Designing a minibinder against a DUF2513 domain-containing protein from Sphaerotilaceae

Target sequence, possibly a single domain of the protein: MSVPPNIDRFNKTTLLVLDKLYLAFPIPVEISASKVAMDTLPSDAEYDESFKAIEPVYWTIEFLRKEGFIEYSEATLDGTTFVQARLTTKSLALLGQVPSALEPQVSVSDKIRGVVKGGMKEASAEAVKKVVESLFTNAPTLVSLGQSIAGTTQ

Starting binder: SKKIKISKDLLEFMSKFLKKNDEELAAKFGEYLLKLYSRINGVDVDDLSDVEEISDNHIRLKKGNTTIEFYFDDDDDDDKITEAFLTIDD

Here is the predicted structure of the unmutated complex.
Amino acid sequence: MSVPPNIDRFNKTTLLVLDKLYLAFPIPVEISASKVAMDTLPSDAEYDESFKAIEPVYWTIEFLRKEGFIEYSEATLDGTTFVQARLTTKSLALLGQVPSALEPQVSVSDKIRGVVKGGMKEASAEAVKKVVESLFTNAPTLVSLGQSIAGTTQ
Amino acid sequence: SKKIKISKDLLEFMSKFLKKNDEELAAKFGEYLLKLYSRINGVDVDDLSDVEEISDNHIRLKKGNTTIEFYFDDDDDDDKITEAFLTIDD
Repeated sequence: MSVPPNIDRFNKTTLLVLDKLYLAFPIPVEISASKVAMDTLPSDAEYDESFKAIEPVYWTIEFLRKEGFIEYSEATLDGTTFVQARLTTKSLALLGQVPSALEPQVSVSDKIRGVVKGGMKEASAEAVKKVVESLFTNAPTLVSLGQSIAGTTQ
Repeated sequence: SKKIKISKDLLEFMSKFLKKNDEELAAKFGEYLLKLYSRINGVDVDDLSDVEEISDNHIRLKKGNTTIEFYFDDDDDDDKITEAFLTIDD
């Protein structure tokens, strides 16, 4: 069971971004797509690999915004800088959840911190995937609940 | 016309690899910048084709209405890129 390279990159980028914004919350901060991309690559990566890693980071951050996980005021036209980025209420709710009854004191945010502190360059694709799955397993439910509350039938 | 100044973080990234007088790598980085801009903003662009070394500290890449320029620090630092621009003329 191998994680495709594009999905592994998406998963690693997602955790790096959510971790940064969680630690800064509620203060909006800047995200650098080039710096995030470098954090997913070996230190000796060649220029071609390194430059090509920027675009997937840009699209991952834009996807997280579109899906309601993060907000930012603008992205620069060269695609590397996201201004005034911050978690949404949806993401705060997801990050505070406890995804396993077997680990009742370990939130999704705790799992993200653990992977990021251990080093994203050295994190196994499977370990990263499991944390991202914890996040997205509950996302449809929270979206439905948020829509139900906003349009409440009660 | 639109002139986009390349962000500081991307200049720092490119400076790790691109040195002045390296026209081949400058053309590759120019192509990467243009493709990134094109994909992010949803515009079609052709590959850059005309490479000019304007001076020891300035490289220009052109095609049609698109220009990418790199400016380098001279003799004071490690061939650091000081500015870069993407210009799209109407």

Every structure and binding outcome here is computed, and none has been measured.

1. Binder Lys28 rests on target Tyr47, and binder Leu36 on target Glu55, both from the binder's second helix. Do the replacements Lys28 to Gln and Leu36 to Trp compromise binding relative to the starting design? Prediction: yes, they compromise it, so the starting design stays. Gln28 hydrogen-bonds to Tyr47 and Trp36 adds target Phe51, Ile54 and Thr80, but binder Tyr37 leaves target Leu77. The bulky indole may disturb the fit, though either replacement could be responsible.

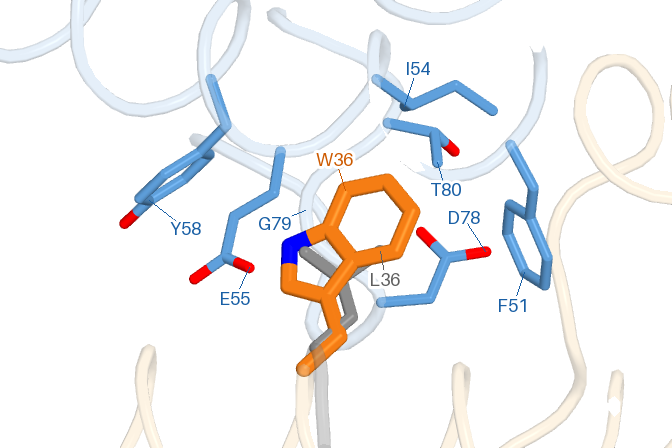
Leu36 to Trp near target Phe51, Ile54, Glu55 and Thr80, with the old side chain gray, the new one orange and target residues blue. Throughout, dashed lines are the polar contacts of just the one model drawn; some don't hold up in repeat predictions, and the text doesn't count them.

2. Binder Leu36 touches only target Glu55. Does the Leu36 to Met mutant lose affinity? Prediction: no, it gains affinity and becomes the best design so far. Met36 keeps Glu55 and also reaches target Ile54, probably because its unbranched, flexible chain extends farther onto that hydrophobic surface.

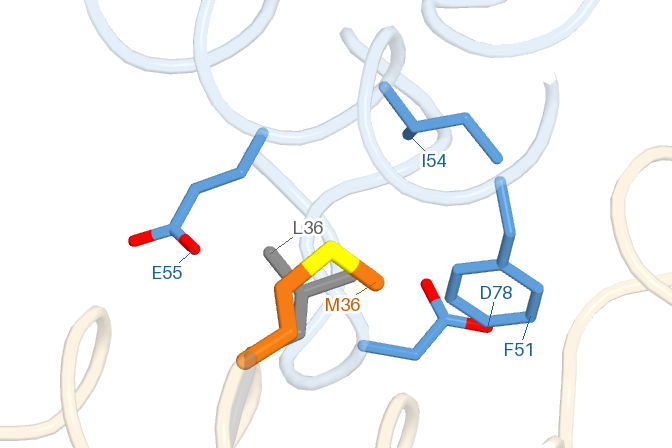
Leu36 to Met beside target Phe51, Ile54 and Glu55.

3. Binder Arg39 lies against target Glu55 and forms a salt bridge with it. Assume Arg39 to Gly is introduced. Does binding drop? Prediction: yes, sharply, and the mutant is set aside. Gly39 only grazes Glu55 and target Trp59. Binder Tyr32, Ile40 and Asn41 lose contacts, although Ser7 gains a hydrogen bond. Glycine offers no side chain for packing and forms helices poorly, so it may loosen this whole stretch.

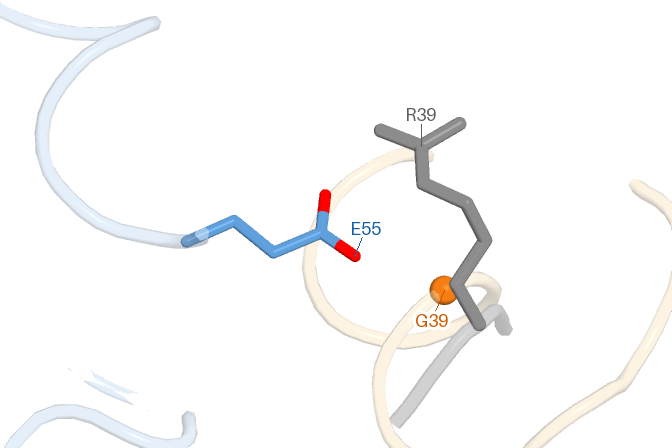
Arg39 to Gly opposite target Glu55.

4. Binder Ser7, in the loop before the first helix, hydrogen-bonds to target Asp78. Is binding preserved, improved or reduced following Ser7 to Thr? Prediction: preserved, and Ser7 stays. Thr7 keeps the bonds and adds packing on target Thr76 and Asp78. The shared hydroxyl likely explains the similar result.

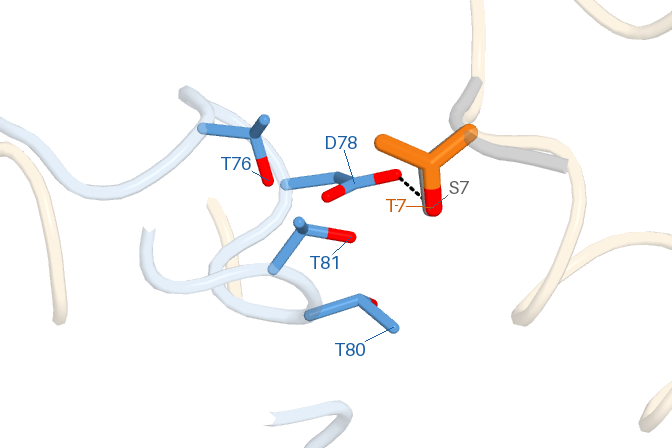
Ser7 to Thr beside target Thr76, Asp78, Thr80 and Thr81.

5. Binder Asn21, in a loop, has no stable target contact, while binder Tyr32 lies against target Asp48, Phe51 and Lys52. What effect do Asn21 to Ala and Tyr32 to Arg have on affinity? Prediction: affinity decreases, and neither is kept. Ala21 makes no lasting contact either. Arg32 forms a salt bridge with Asp48 but sits near the positive Lys52. Binder Lys16 gains target Met38, while binder Met14 loses Phe51 and Lys28 loses a hydrogen bond to target Tyr47. This pair alone cannot show which replacement is costly.

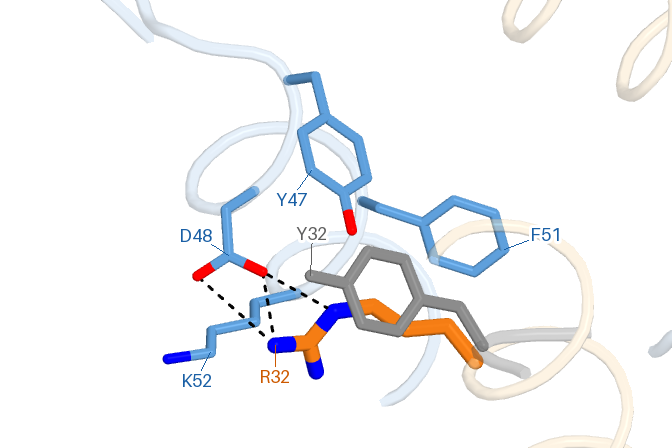
Tyr32 to Arg among target Tyr47, Asp48, Phe51 and Lys52.

6. Binder Ile4, on the first strand, rests on target Leu77, and binder Arg39 pairs with target Glu55. Do Ile4 to Glu and Arg39 to Lys compromise binding relative to the best design so far? Prediction: yes, severely, and both are dropped. Lys39 keeps the salt bridge. Glu4 hydrogen-bonds to the Leu77 backbone but brings negative charge near target Asp78, which binder Ser7 and Leu10 no longer contact. Repulsion at this loop is a plausible cause, though Glu4 is not tested alone.

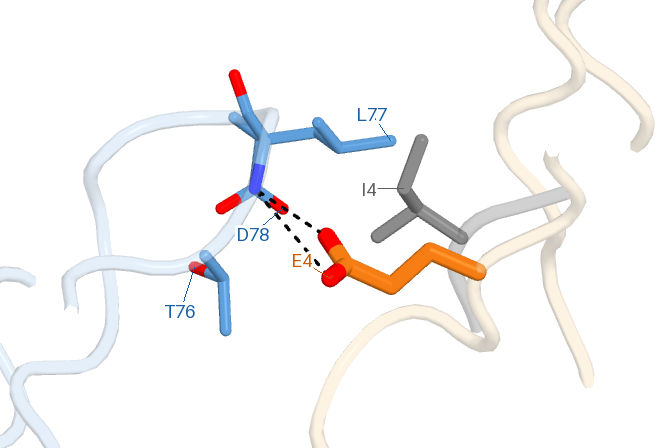
Ile4 to Glu near target Thr76, Leu77 and Asp78, with the old binder overlaid on the new pose.

7. Binder Asp9, in the first helix, hydrogen-bonds to target Ser32 and Ser34 and pairs with target Lys35, but lies near the negative target Glu30. Binder Asp79, in a loop, has no stable contact. Does the mutant with Asp9 to Asn and Asp79 to Gly lose affinity? Prediction: no, it gains affinity and is now the best design so far, carrying both forward with Met36. Asn9 gives up Lys35 but hydrogen-bonds to Glu30 and target Thr81, and binder Ser7 gains a bond to target Thr80. Trading repulsion for a hydrogen bond probably helps, though the new glycine may contribute without touching the target.

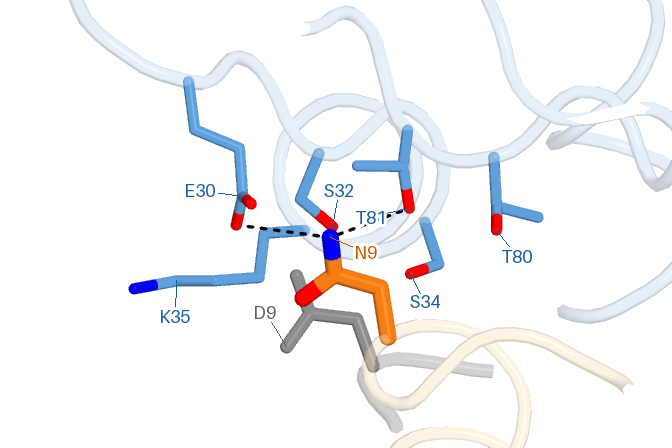
Asp9 to Asn among target Glu30, Ser32, Ser34, Lys35 and Thr81.

8. Binder Lys28 rests on target Tyr47, while nearby binder Gly30 makes no steady contact. Assume Lys28 to Arg and Gly30 to Ala are introduced. Does binding drop? Prediction: no, it stays level, and neither is adopted. Arg28 adds a hydrogen bond to Tyr47, and Ala30 stays clear of the target. Either long side chain can apparently cover the ring.

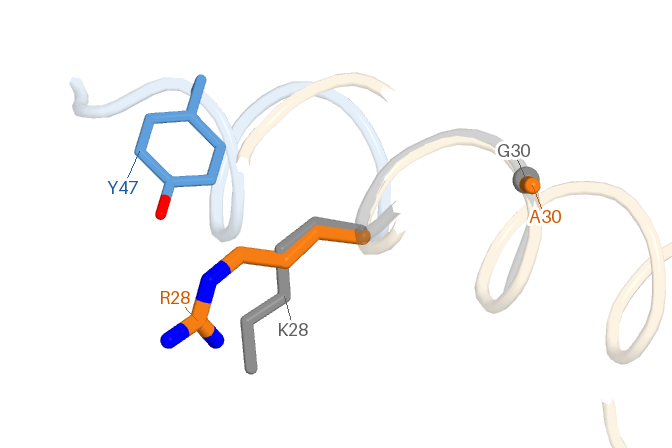
Lys28 to Arg and Gly30 to Ala, shown with target Tyr47.

9. Binder Met36 touches target Phe51, Ile54 and Glu55, and binder Arg39 pairs with Glu55. Is binding preserved, improved or reduced following Met36 to Leu and Arg39 to Asp? Prediction: preserved, with no change to the best design so far. Leu36 touches only Glu55, Asp39 packs on it despite their like charges, and binder Ile40 gains target Asp78. The salt bridge thus seems dispensable here, which suggests that glycine's cost came from lost packing or helix stability.

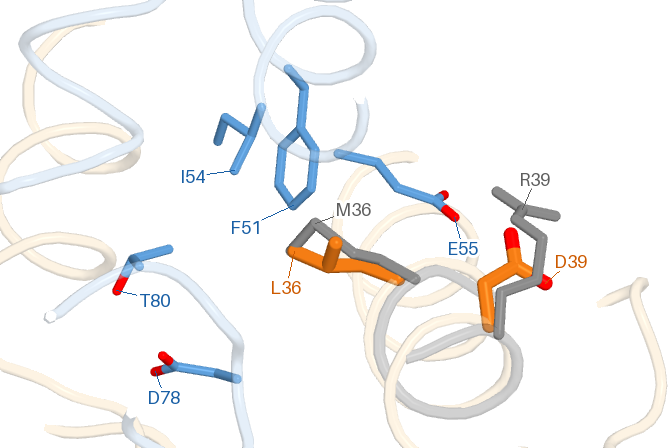
Met36 to Leu and Arg39 to Asp near target Phe51, Ile54 and Glu55.

10. Binder Phe17, in the first helix, lies on target Tyr47 and Ser50. How does Phe17 to Lys affect affinity? Prediction: there is no discernible effect, and Phe17 stays. Lys17 retains only Tyr47, which gains contacts with binder Phe13 and Lys16 while losing binder Leu25 and Lys28. The rearranged packing may make up for the missing ring.

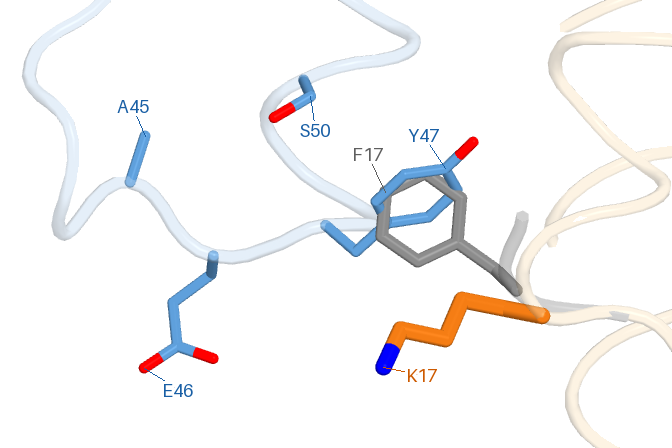
Phe17 to Lys beside target Glu46, Tyr47 and Ser50.

11. Binder Asp89, near the C-terminus, has no stable target contact. Does Asp89 to Asn compromise binding? Prediction: no, it matches the best design so far, which stands. Asn89 also stays away from the target, so removing this charge probably changes little at the interface.

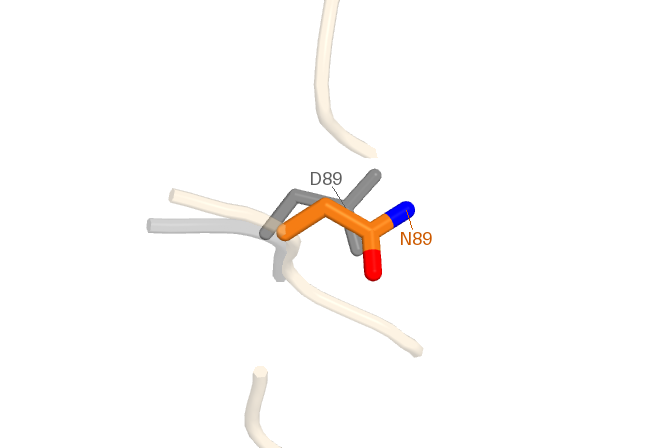
Asp89 to Asn, with no target residue near enough to be drawn.

12. Binder Tyr32 lies against target Asp48, Phe51 and Lys52. Does the Tyr32 to Phe mutant lose affinity? Prediction: no, affinity is preserved, and Tyr32 stays. Phe32 keeps those neighbors and adds target Tyr47, so the hydroxyl appears unnecessary.

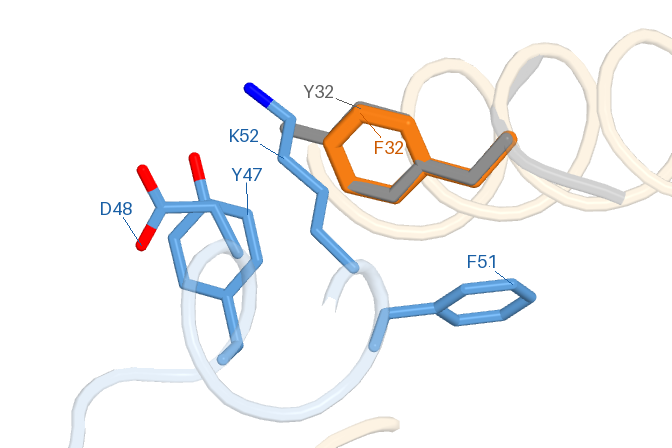
Tyr32 to Phe among target Tyr47, Asp48, Phe51 and Lys52.

13. Assume binder Tyr32, on that same patch, undergoes the single replacement Tyr32 to Arg. Does binding drop? Prediction: no, it stays level, and Tyr32 is again retained. Arg32 packs on target Phe51 and Lys52, and its salt bridge with target Asp48 may offset repulsion from Lys52. Binder Met14 again loses Phe51. This casts suspicion on Asn21 to Ala in mutant 5, although the underlying design has changed since then.

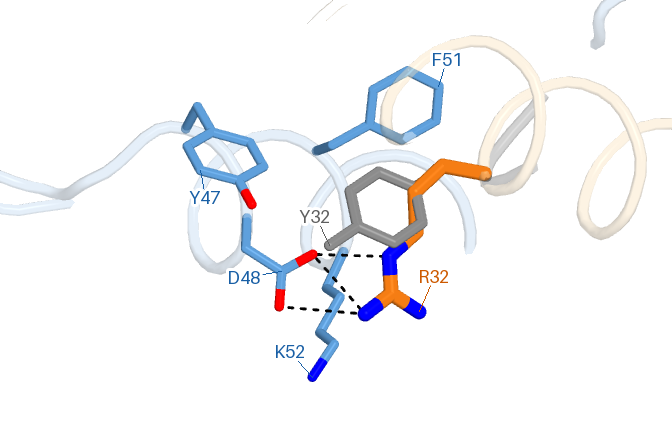
Tyr32 to Arg near target Asp48, Phe51 and Lys52.

14. Binder Ser7 now hydrogen-bonds to target Asp78, Thr80 and Thr81, while binder Met36 touches target Phe51, Ile54 and Glu55. Is binding preserved, improved or reduced following Ser7 to Lys and Met36 to Tyr? Prediction: reduced, so both are discarded. Of those hydrogen bonds, Lys7 keeps only the backbone one to Asp78. Tyr36 leaves Phe51 for target Tyr58 and Gly79, bonding to the latter's backbone. The missing hydroxyl at position 7, the bulk at position 36, or both could be responsible.

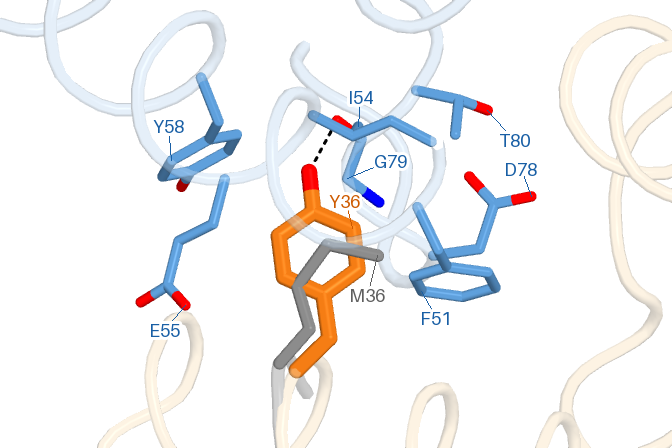
Met36 to Tyr near target Phe51, Ile54, Glu55, Tyr58 and Gly79.

15. Binder Met36 spans target Phe51, Ile54 and Glu55. What effect does Met36 to Leu alone have on affinity? Prediction: none that is discernible, and Met36 stays. Leu36 touches only Glu55, while binder Ile40 gains target Asp78. Methionine's earlier advantage is not seen here, perhaps because it matters less once positions 9 and 79 have changed.

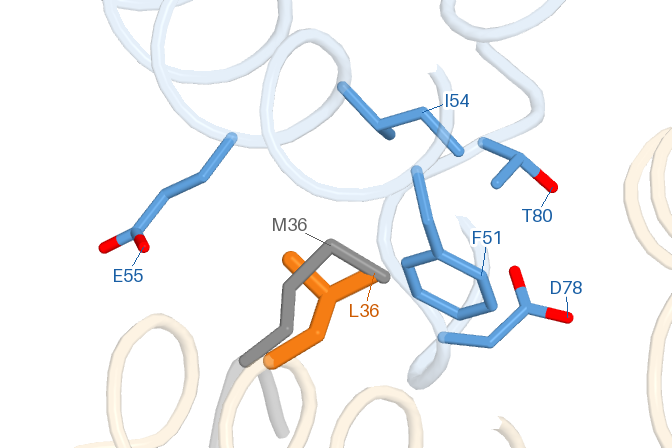
Met36 to Leu beside target Phe51, Ile54 and Glu55.

16. Binder Leu10, in the first helix, nestles against target Phe51, Asp78 and Thr80, and binder Arg39 pairs with target Glu55. Do Leu10 to Ile and Arg39 to Gln compromise binding? Prediction: yes, and neither is kept. Ile10 loses Asp78, and Gln39 touches Glu55 without a salt bridge. Since mutant 9 tolerates losing that bridge, isoleucine's different branching is the likelier cause, though it is not isolated.

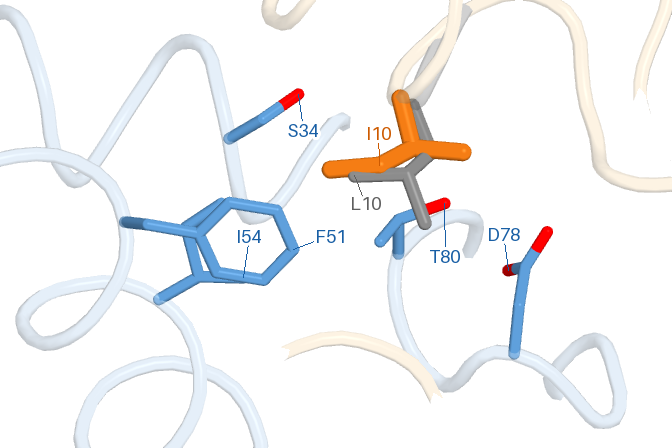
Leu10 to Ile among target Phe51, Asp78 and Thr80.

17. Binder Ser7 hydrogen-bonds to target Asp78, Thr80 and Thr81, and binder Tyr37 rests on target Leu77. Does the mutant with Ser7 to Pro and Tyr37 to Trp lose affinity? Prediction: yes, a great deal, and it is set aside. Pro7, with neither a hydroxyl nor a backbone NH, loses all those bonds, and Trp37 merely brushes Leu77 and Asp78. Binder Leu10 and Met36 also slip off target Phe51. Together the replacements probably weaken the hold on the target loop.

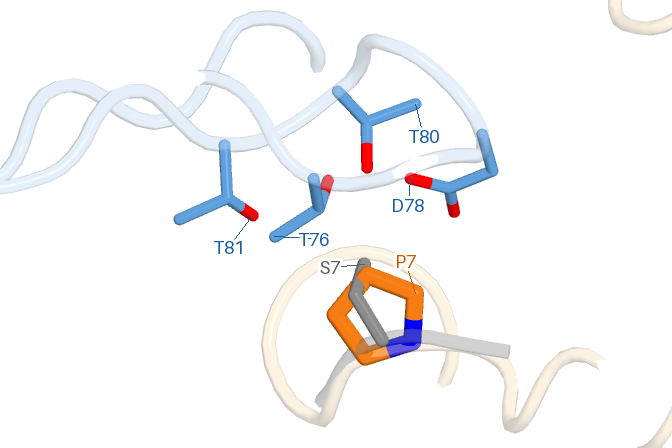
Ser7 to Pro beside target Thr76, Asp78, Thr80 and Thr81.

18. Binder Lys16, in the first helix, only grazes target Met38. Assume Lys16 to Gln is introduced. Does binding drop? Prediction: no, it stays level, and Lys16 remains. Gln16 makes equally light contact, suggesting that this position contributes little.

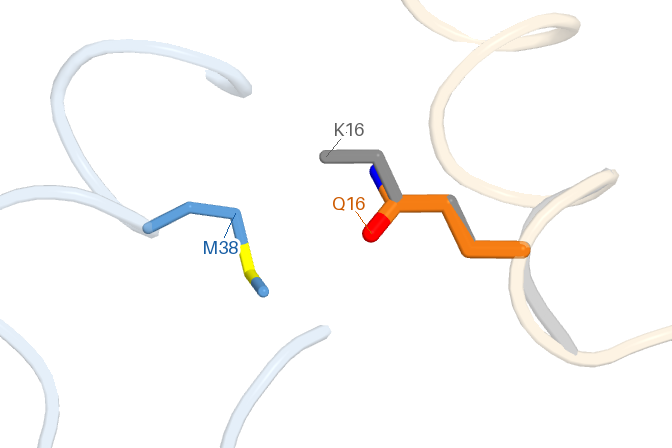
Lys16 to Gln near target Met38.

The best design overall is mutant 7, carrying Asp9 to Asn, Leu36 to Met and Asp79 to Gly. Its interface is modelled with confidence, and it is predicted to bind far better than the starting design.

Final binder: SKKIKISKNLLEFMSKFLKKNDEELAAKFGEYLLKMYSRINGVDVDDLSDVEEISDNHIRLKKGNTTIEFYFDDDDDDGKITEAFLTIDD

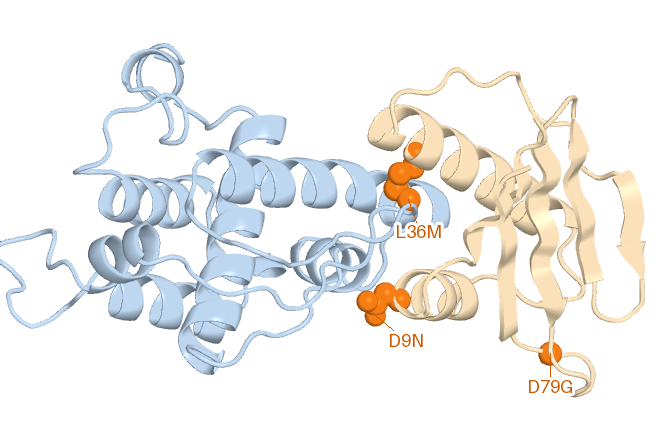
The final complex, with the target pale blue, the binder pale orange and the side chains that differ from the start as orange spheres.

The predictions favor a binder that covers target Tyr47, Phe51 and Ile54 with hydrophobic side chains, here chiefly Leu10, Phe13, Met14, Phe17, Leu25, Phe29, Tyr32 and Met36. Binder position 36 suits Met or, in the final design, Leu, while both mutants with a large ring there fare worse. Position 32 accepts Tyr, Phe or Arg in that design, and position 17 tolerates Lys.

Along the target loop from Thr76 to Thr81, the predictions favor a small hydroxyl residue at binder position 7, with Ile4, Leu10 and Tyr37 packed alongside. Neutral Asn at position 9 appears to suit target Glu30. Position 39 seems to need a side chain against target Glu55, though not necessarily a positive one.

The clearest thing to avoid is Gly at binder position 39. Glu at 4, Lys or Pro at 7, Ile at 10 and Trp at 37 also call for caution, although each is seen only alongside another replacement.